The target was a glycoside hydrolase family 20 zincin-like fold domain-containing protein from Muribaculum intestinale.

Target sequence: MQGQITLVRDGKPQSRIVVNSDSPVDRRAADLLQDFVGRISDAKLPVVESKKLKKGDVVIGQGSTEGLTEDGFRLADGDGILYISSGGDKGTFNGVVQLLEDYLGVQYYAADAEDESLQFIVYNHF

Starting nanobody binder, numbered sequentially along its chain: QVQLVESGGGLVQVGGSLRLSCVVSGSISNLFLIGWYRQAPGKRREMVADILVKNLIFYAGSVKGRFTISRDNAKKTSYLQMNNVKPEDTGVYYCRLYSPYDYWGQGTQVTVSS

Predicted starting complex, target first:
Amino acid sequence: MQGQITLVRDGKPQSRIVVNSDSPVDRRAADLLQDFVGRISDAKLPVVESKKLKKGDVVIGQGSTEGLTEDGFRLADGDGILYISSGGDKGTFNGVVQLLEDYLGVQYYAADAEDESLQFIVYNHF
Amino acid sequence: QVQLVESGGGLVQVGGSLRLSCVVSGSISNLFLIGWYRQAPGKRREMVADILVKNLIFYAGSVKGRFTISRDNAKKTSYLQMNNVKPEDTGVYYCRLYSPYDYWGQGTQVTVSS
């Protein structure tokens, strides 16, 4: 399944970063995502706790972990919500690094832009 | 356990050059994502330069064109080449490993004098 999520449009945040766990790794992953999207696009994605998810959310530490190894992670779309999940305790951070790699690959080669969209394919690191 | 050790700090004259090194030891992931930060007296620690995935490099505006960050992935070492230094570059320079457990070095003092 392919998904598309827009992090920033017209210089304006389009996503929330949702962390409902108290995992320090999940929080660090959220901080990394917020920091680097901010450096690239000058938009600050809010980091929130919310049991009520909505389209555009990037949810760190939730989602299927089926088949993942201890170091594995998954980026998966569910109805316009991006889930970043981990087989062990590190995968959400590594999943965010992968998301940023995909994001940077699109934006850096497409020149400076205030409107940034990311299209991704469901990724598993088993 | 992971340790970061900065070296190369010291006294440098305005307009001069200095090269800092950060050696990372211990078990780390395949991704060597490293940054340099600095803290002047009475100020917050600020980012100076980062080297991230795909050799993507960011510089603080105040150092762009004067400082150059590099890394040697095989040696797990990052370098910060500081050229044309200014008094405002004075501070303690820290390296940071971007990883799930967020590691910092203990810092190395750089003092720019006239």

All structures, and every verdict on whether a swap helped, hurt or preserved binding, came from computation rather than measurement.

## Design 1: I57W and D102N

Swapping I57W in the binder's CDR2 and D102N in CDR3 lowered predicted affinity relative to the start, which remained the running best. I57 had only grazed target Y108, while D102 had rested against target R28. Afterward, the complex could not be modelled reliably. Either added bulk or the loss of a negative charge beside arginine might have been responsible.

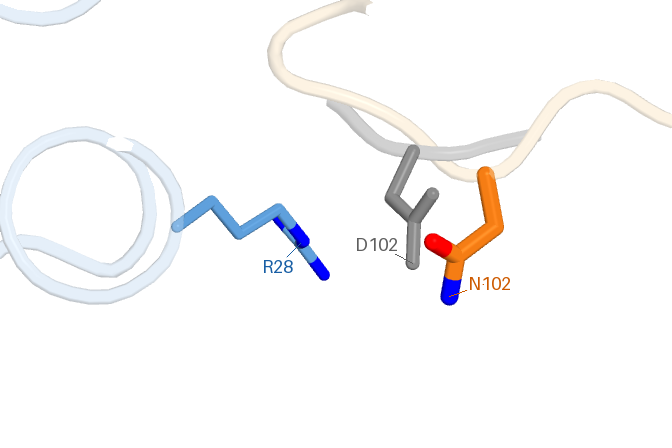
D102N is shown near target R28, with the old side chain gray, the new one orange and target residues blue. Dashes in these pictures mark polar contacts in a single prediction; only those that persist from model to model count as bonds in the text.

## Design 2: S99G

The CDR3 swap S99G was predicted to strengthen binding and became the running best. Serine had brushed target R28 and F93, whereas glycine made a backbone hydrogen bond to R28. Removing the side chain may have let the loop settle closer. The gain came even though binder R96 approached the similarly charged R28 and some contacts elsewhere disappeared, including binder Y98 with target F36.

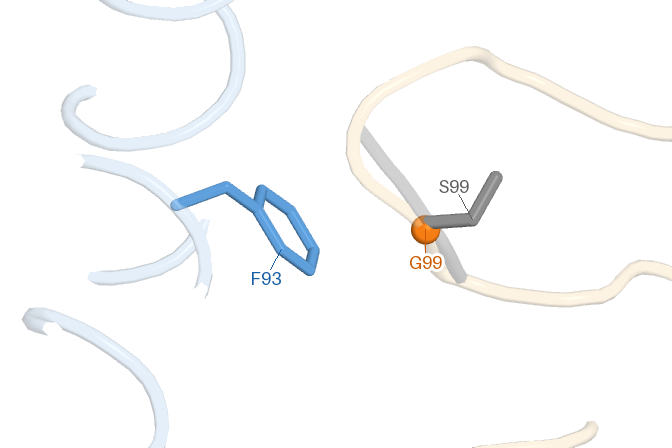
S99G is shown with target F93.

## Design 3: L52Q and G99L

With L52Q in CDR2 and G99L in CDR3, computed binding went down sharply, and both swaps were discarded. L52 had leaned on target F36, and G99 had hydrogen-bonded to target R28. No dependable binding arrangement emerged afterward. A polar amide beside an aromatic ring and a bulky replacement for glycine were both plausible liabilities.

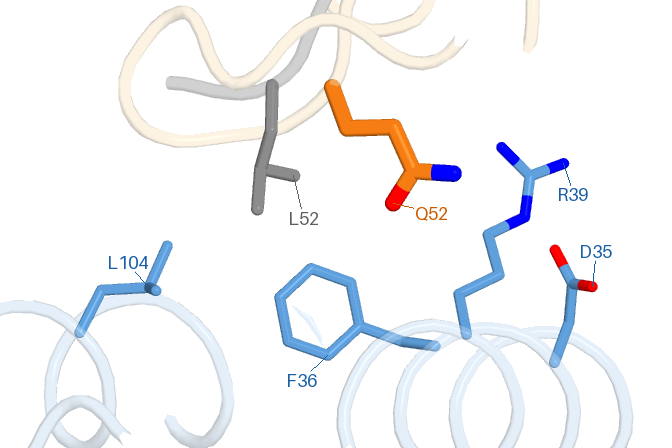
L52Q is shown with target D35, F36, R39 and L104.

## Design 4: L31Y

L31Y in CDR1 ranked about level with the running best and was not kept. Leucine had lacked a consistent contact in that model, while tyrosine reached target V97 and hydrogen-bonded to target Q98. However, the bond from binder G99 to target R28 vanished, so gains in one loop may have been offset in another.

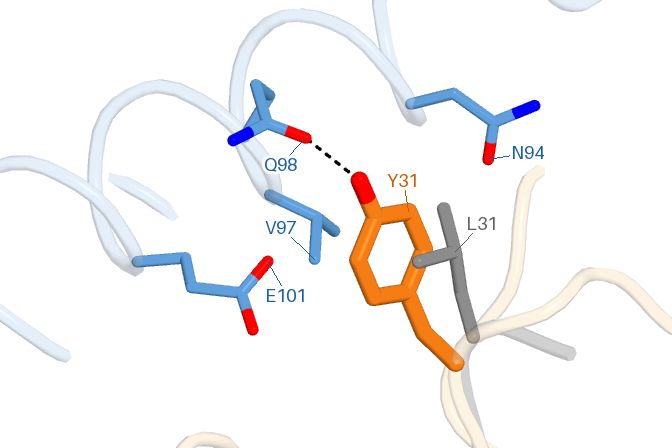
L31Y is shown with target N94, V97, Q98 and E101.

## Design 5: F58Y

The calculation disfavored F58Y in CDR2, so phenylalanine stayed. Both rings lay against target R39, leaving the decline unexplained by contacts. Tyrosine's hydroxyl may have been awkward to accommodate without a hydrogen-bonding partner.

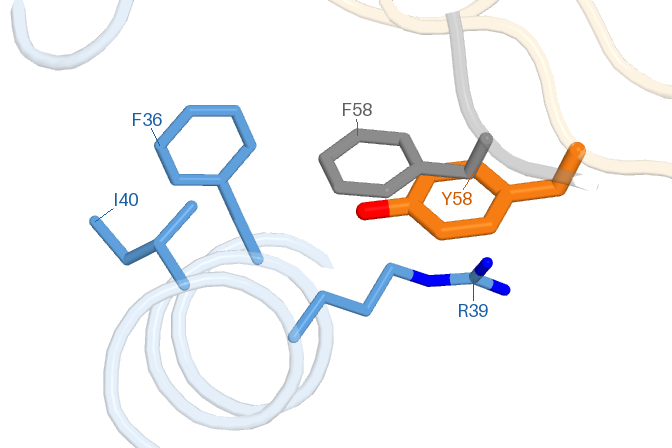
F58Y is shown with target F36, R39 and I40.

## Design 6: V53N

Predicted affinity was higher with V53N in CDR2, which joined S99G in the running best. Valine had pressed against target E101, but asparagine hardly reached it, and the binder shifted. Binder L33 gained target F36, and binder L52 and L56 gained target L100, while CDR3 gave up contacts with target V25 and R28. The benefit probably came from this reseating of hydrophobic side chains, more than from asparagine's own interactions.

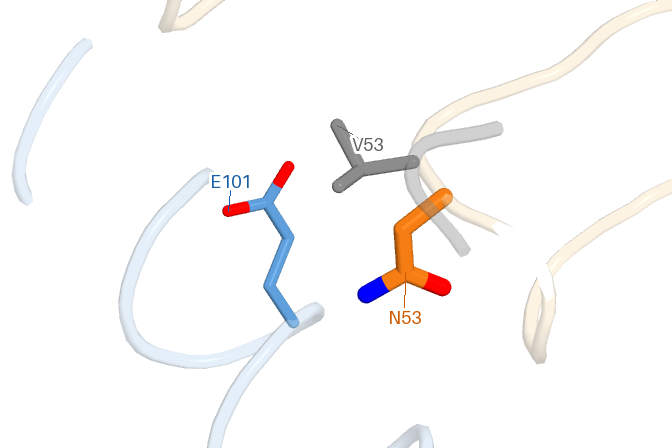
V53N is shown with target E101.

## Design 7: G99D

G99D in CDR3 ranked lower than the running best and was dropped. Glycine's backbone hydrogen bond to target R28 gave way to faint contact with R28 and target F93. Although aspartate can pair with arginine, no salt bridge formed. Backbone geometry seemed to matter more here than complementary charge.

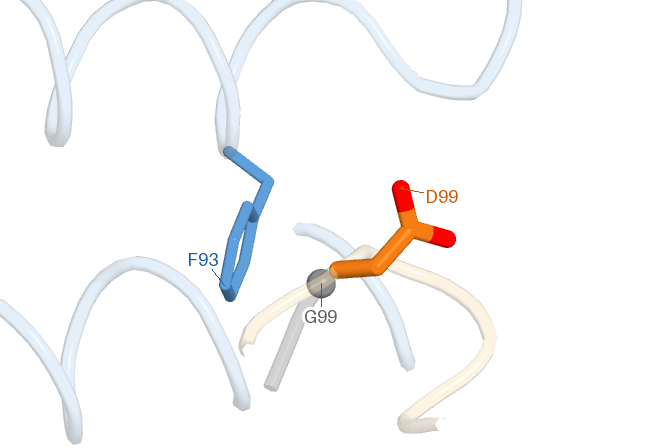
G99D is shown with target F93.

## Design 8: Y98H

Computed binding was essentially unchanged by Y98H in CDR3, and the running best kept tyrosine. Y98 had fitted against target R28, L32 and F93, while the smaller histidine only skimmed R28 and F93. New contacts may have compensated: binder F32 met target F93, binder D50 nestled against target R39, and binder D102 regained R28.

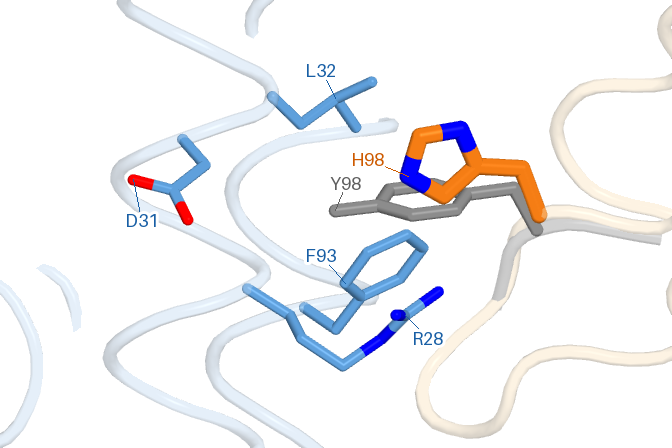
Y98H is shown with target R28, D31, L32 and F93.

## Design 9: L31Q and P100T

Together, L31Q in CDR1 and P100T in CDR3 were predicted to weaken binding, and neither was retained. Glutamine preserved the contacts L31 now had with target N94 and V97, adding a hydrogen bond to the N94 backbone. Threonine kept proline's contacts with target V25 and K90 and its backbone bond to target R28, but lost target F93. That loss was a plausible cause, although the swaps were not separated.

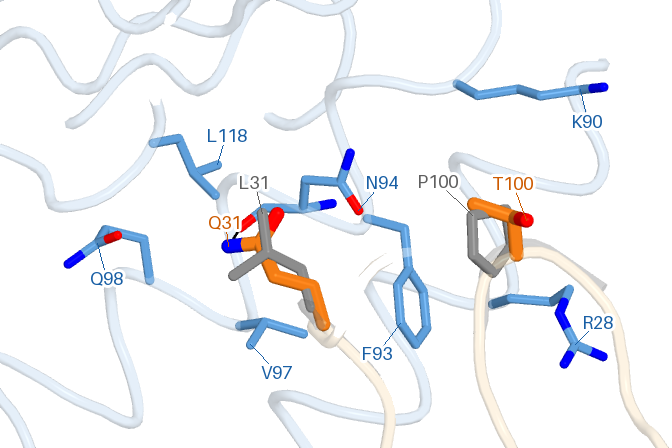
P100T and L31Q are shown with target R28, K90, F93, N94 and V97.

## Design 10: G99T

For G99T in CDR3, predicted affinity was lower, leaving the running best unchanged. Threonine lost the backbone bond to target R28 and only brushed target F93. Binder L56 also parted from target G105. Like serine and aspartate, threonine suggested that even a modest side chain at position 99 hindered the loop's fit.

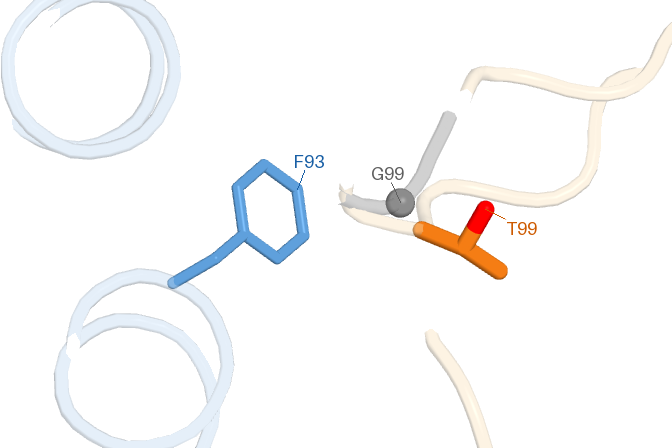
G99T is shown with target F93.

## Design 11: F58M

F58M in CDR2 ranked lower and was set aside. Methionine maintained phenylalanine's contacts with target F36 and R39 and added target I40, so lost contacts did not explain the result. A flat, rigid ring may have suited this surface better than a flexible chain.

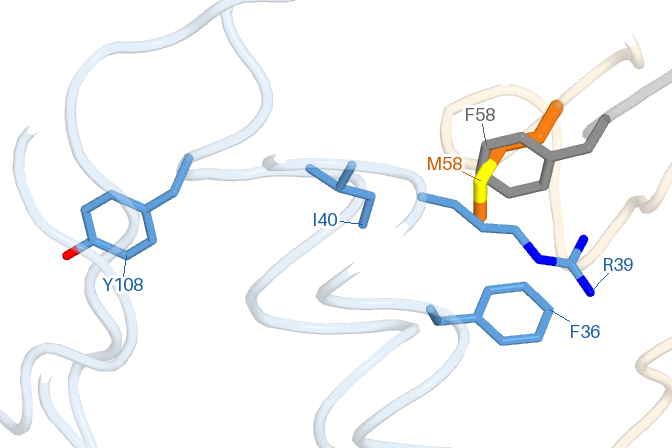
F58M is shown with target F36, R39, I40 and Y108.

## Design 12: N53Y

Computed binding went down with N53Y in CDR2, so asparagine remained. Tyrosine made fuller contact with target E101, and the binder moved again. Binder F32 gained target V97 and E101, but binder L33 lost target F36, and binder L52 and L56 lost target L100. These were the very contacts gained with V53N, supporting the inference that position 53 influenced how its neighbors sat.

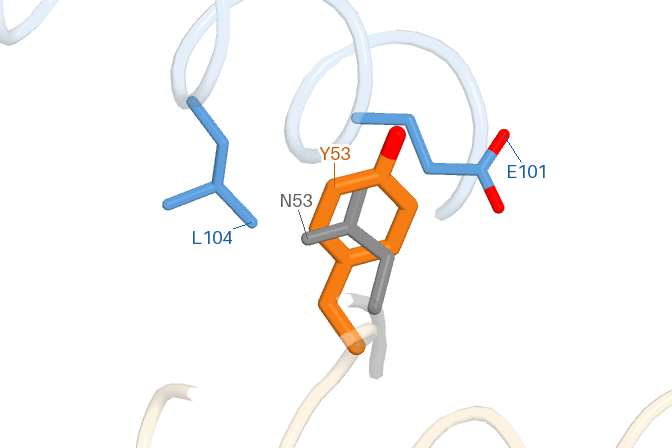
N53Y is shown with target E101 and L104.

## Design 13: F58A and G99D

Combining F58A in CDR2 with G99D in CDR3 ranked far lower than the running best, and the pair was rejected. F58 had covered target F36 and R39, and G99 had bonded to target R28; now no credible docked structure was found. G99D alone had been less damaging, suggesting that removing the ring added to the harm.

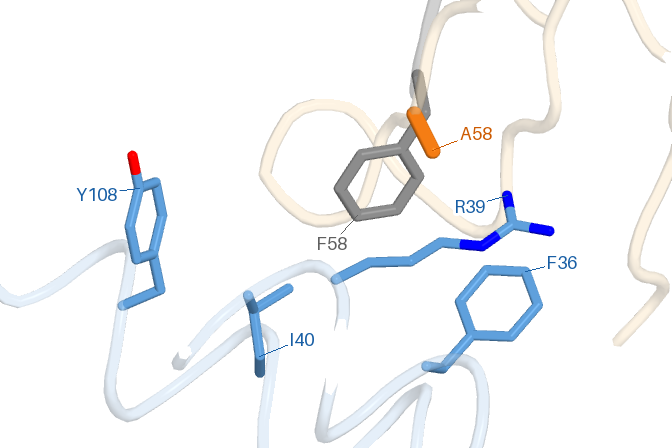
F58A is shown with target F36, R39, I40 and Y108.

## Design 14: P100S

The CDR3 swap P100S was disfavored by the calculation and was not carried forward. Serine preserved the backbone hydrogen bond to target R28 but lost proline's contacts with target V25, K90 and F93. As with threonine, the bond survived while nonpolar contact shrank. Proline probably supplied both a fitting surface and useful loop rigidity.

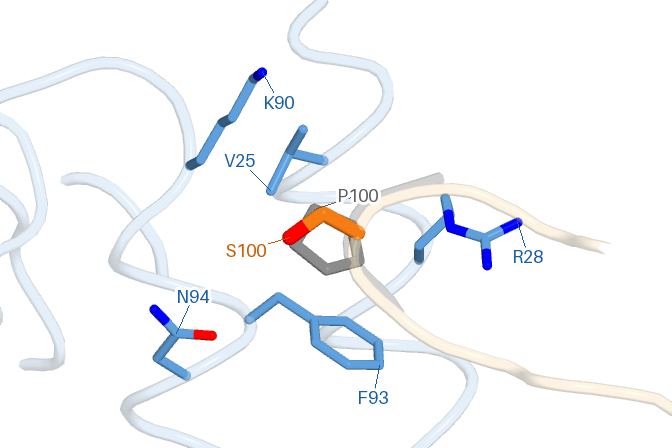
P100S is shown with target V25, R28, K90, F93 and N94.

## Design 15: L56G and G99T

L56G in CDR2 with G99T in CDR3 lowered predicted affinity, and the running best stood. Glycine gave up leucine's contacts with target F36, L100 and G105, while threonine again lost the bond to target R28. New backbone bonds from binder N53 and K54 to target E101 did not rescue the design. Since G99T alone had ranked lower, the cost of L56G remained uncertain.

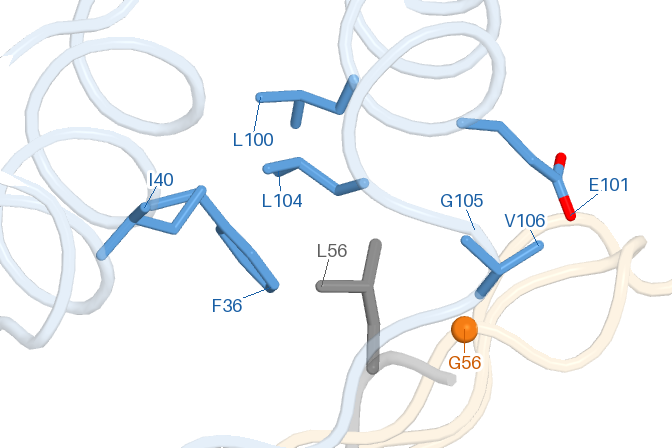
L56G is shown with target F36, L100, E101 and G105.

## Design 16: L31I and D50Y

The swaps L31I in CDR1 and D50Y in CDR2 ranked lower together, and both were dropped. Isoleucine lost leucine's hold on target N94 and V97. Tyrosine lay against target R39 and hydrogen-bonded to target D35, but sacrificed aspartate's salt bridge with R39. Binder L33 also lost target F36. The missing charge pair may have mattered, though its effect was not isolated.

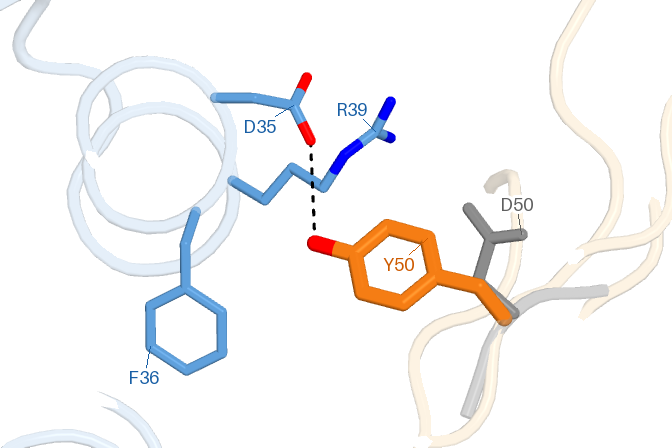
D50Y is shown with target D35, F36 and R39.

## Design 17: N55E

N55E in CDR2 left predicted affinity about the same and was not adopted. Asparagine had lightly met target G105, Y108 and Y109, and glutamate merely grazed the two tyrosines. Neither side chain was closely engaged, which might explain the tolerance for a new charge.

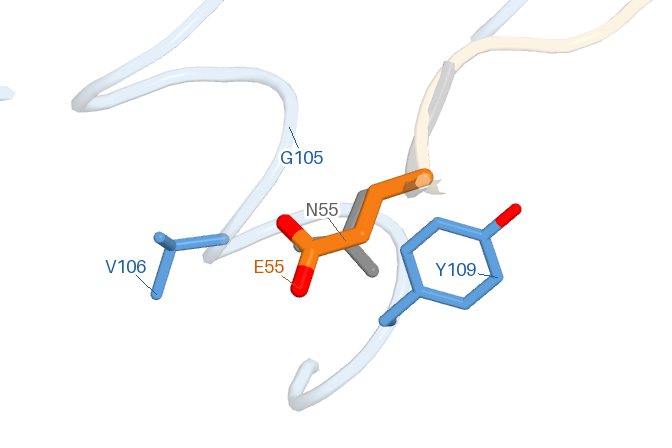
N55E is shown with target G105, V106 and Y109.

## Design 18: F58L

F58L in CDR2 was predicted to weaken binding, so the running best retained phenylalanine. Leucine still touched target F36 and R39. Elsewhere, binder L33 gained target L32, and binder L56 lost target L100. Taken with tyrosine and methionine, this suggested that the site preferred an unsubstituted aromatic ring.

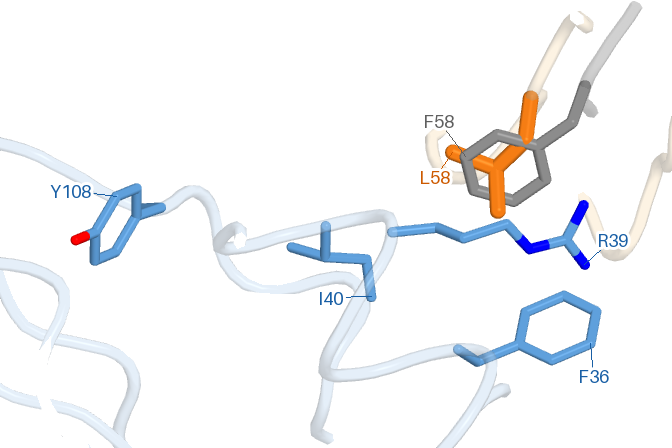
F58L is shown with target F36, R39, I40 and Y108.

## Design 19: L31F and L52F

The calculation favored L31F in CDR1 together with L52F in CDR2, and this design became the running best. F31 made no lasting contact, giving up target N94 and V97. F52 kept target F36, L100 and E101 and extended to V97. Binder K54 gained a backbone bond to E101 and framework M47 met target R39, although binder L56 lost L100. The larger ring at position 52 may have filled the hydrophobic surface better, but neither swap was tested alone.

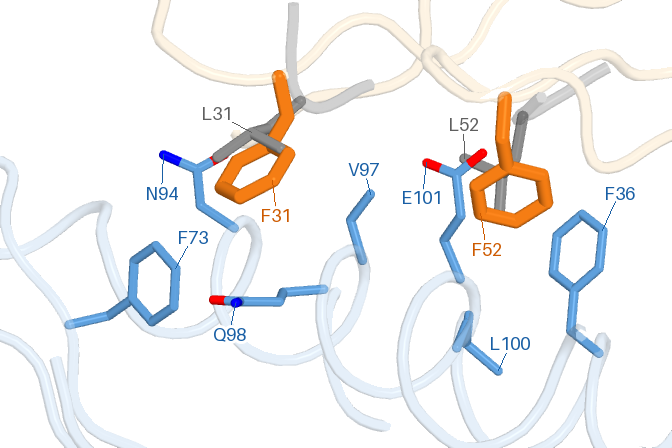
L52F and L31F are shown with target F36, N94, V97, L100 and E101.

## What the predictions favored

The best design overall carried L31F, L52F, V53N and S99G. It ranked far higher than the start, and its interface was modelled with confidence.

Final sequence: QVQLVESGGGLVQVGGSLRLSCVVSGSISNFFLIGWYRQAPGKRREMVADIFNKNLIFYAGSVKGRFTISRDNAKKTSYLQMNNVKPEDTGVYYCRLYGPYDYWGQGTQVTVSS

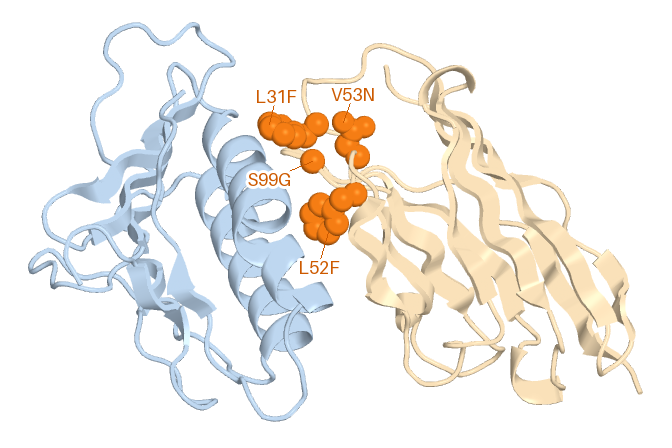
The final complex is shown with the target pale blue, the binder pale orange and side chains that differ from the start as orange spheres.

The predictions favored hydrophobic coverage of the target's helices around F36. In the final model, binder F52 spanned target F36, V97, L100 and E101, and binder F58 covered target F36, R39, I40 and Y108, with binder L33 and L56 alongside. Phenylalanine outperformed every alternative tried at position 58.

Polar contacts bordered this patch. Binder D50 formed a salt bridge with target R39, binder K54 with target D102, and binder D102 with target R28, though none was tested alone. The CDR2 backbone also hydrogen-bonded to target E101 and Y109. At binder position 53, small, polar asparagine was preferred over valine or tyrosine, apparently because it let neighboring side chains settle.

In CDR3, the calculation favored glycine at 99 and proline at 100. Both bonded to target R28 through their backbones, while proline also fitted against target V25, K90 and F93. Binder positions 31, 55 and 98 each tolerated at least one replacement.

The predictions argued against any of the side chains tried at binder position 99, small polar replacements for P100, and giving up phenylalanine at 58. Extra contacts alone were a poor guide: what this target appeared to reward was well-fitted hydrophobic side chains and a CDR3 backbone able to reach its R28.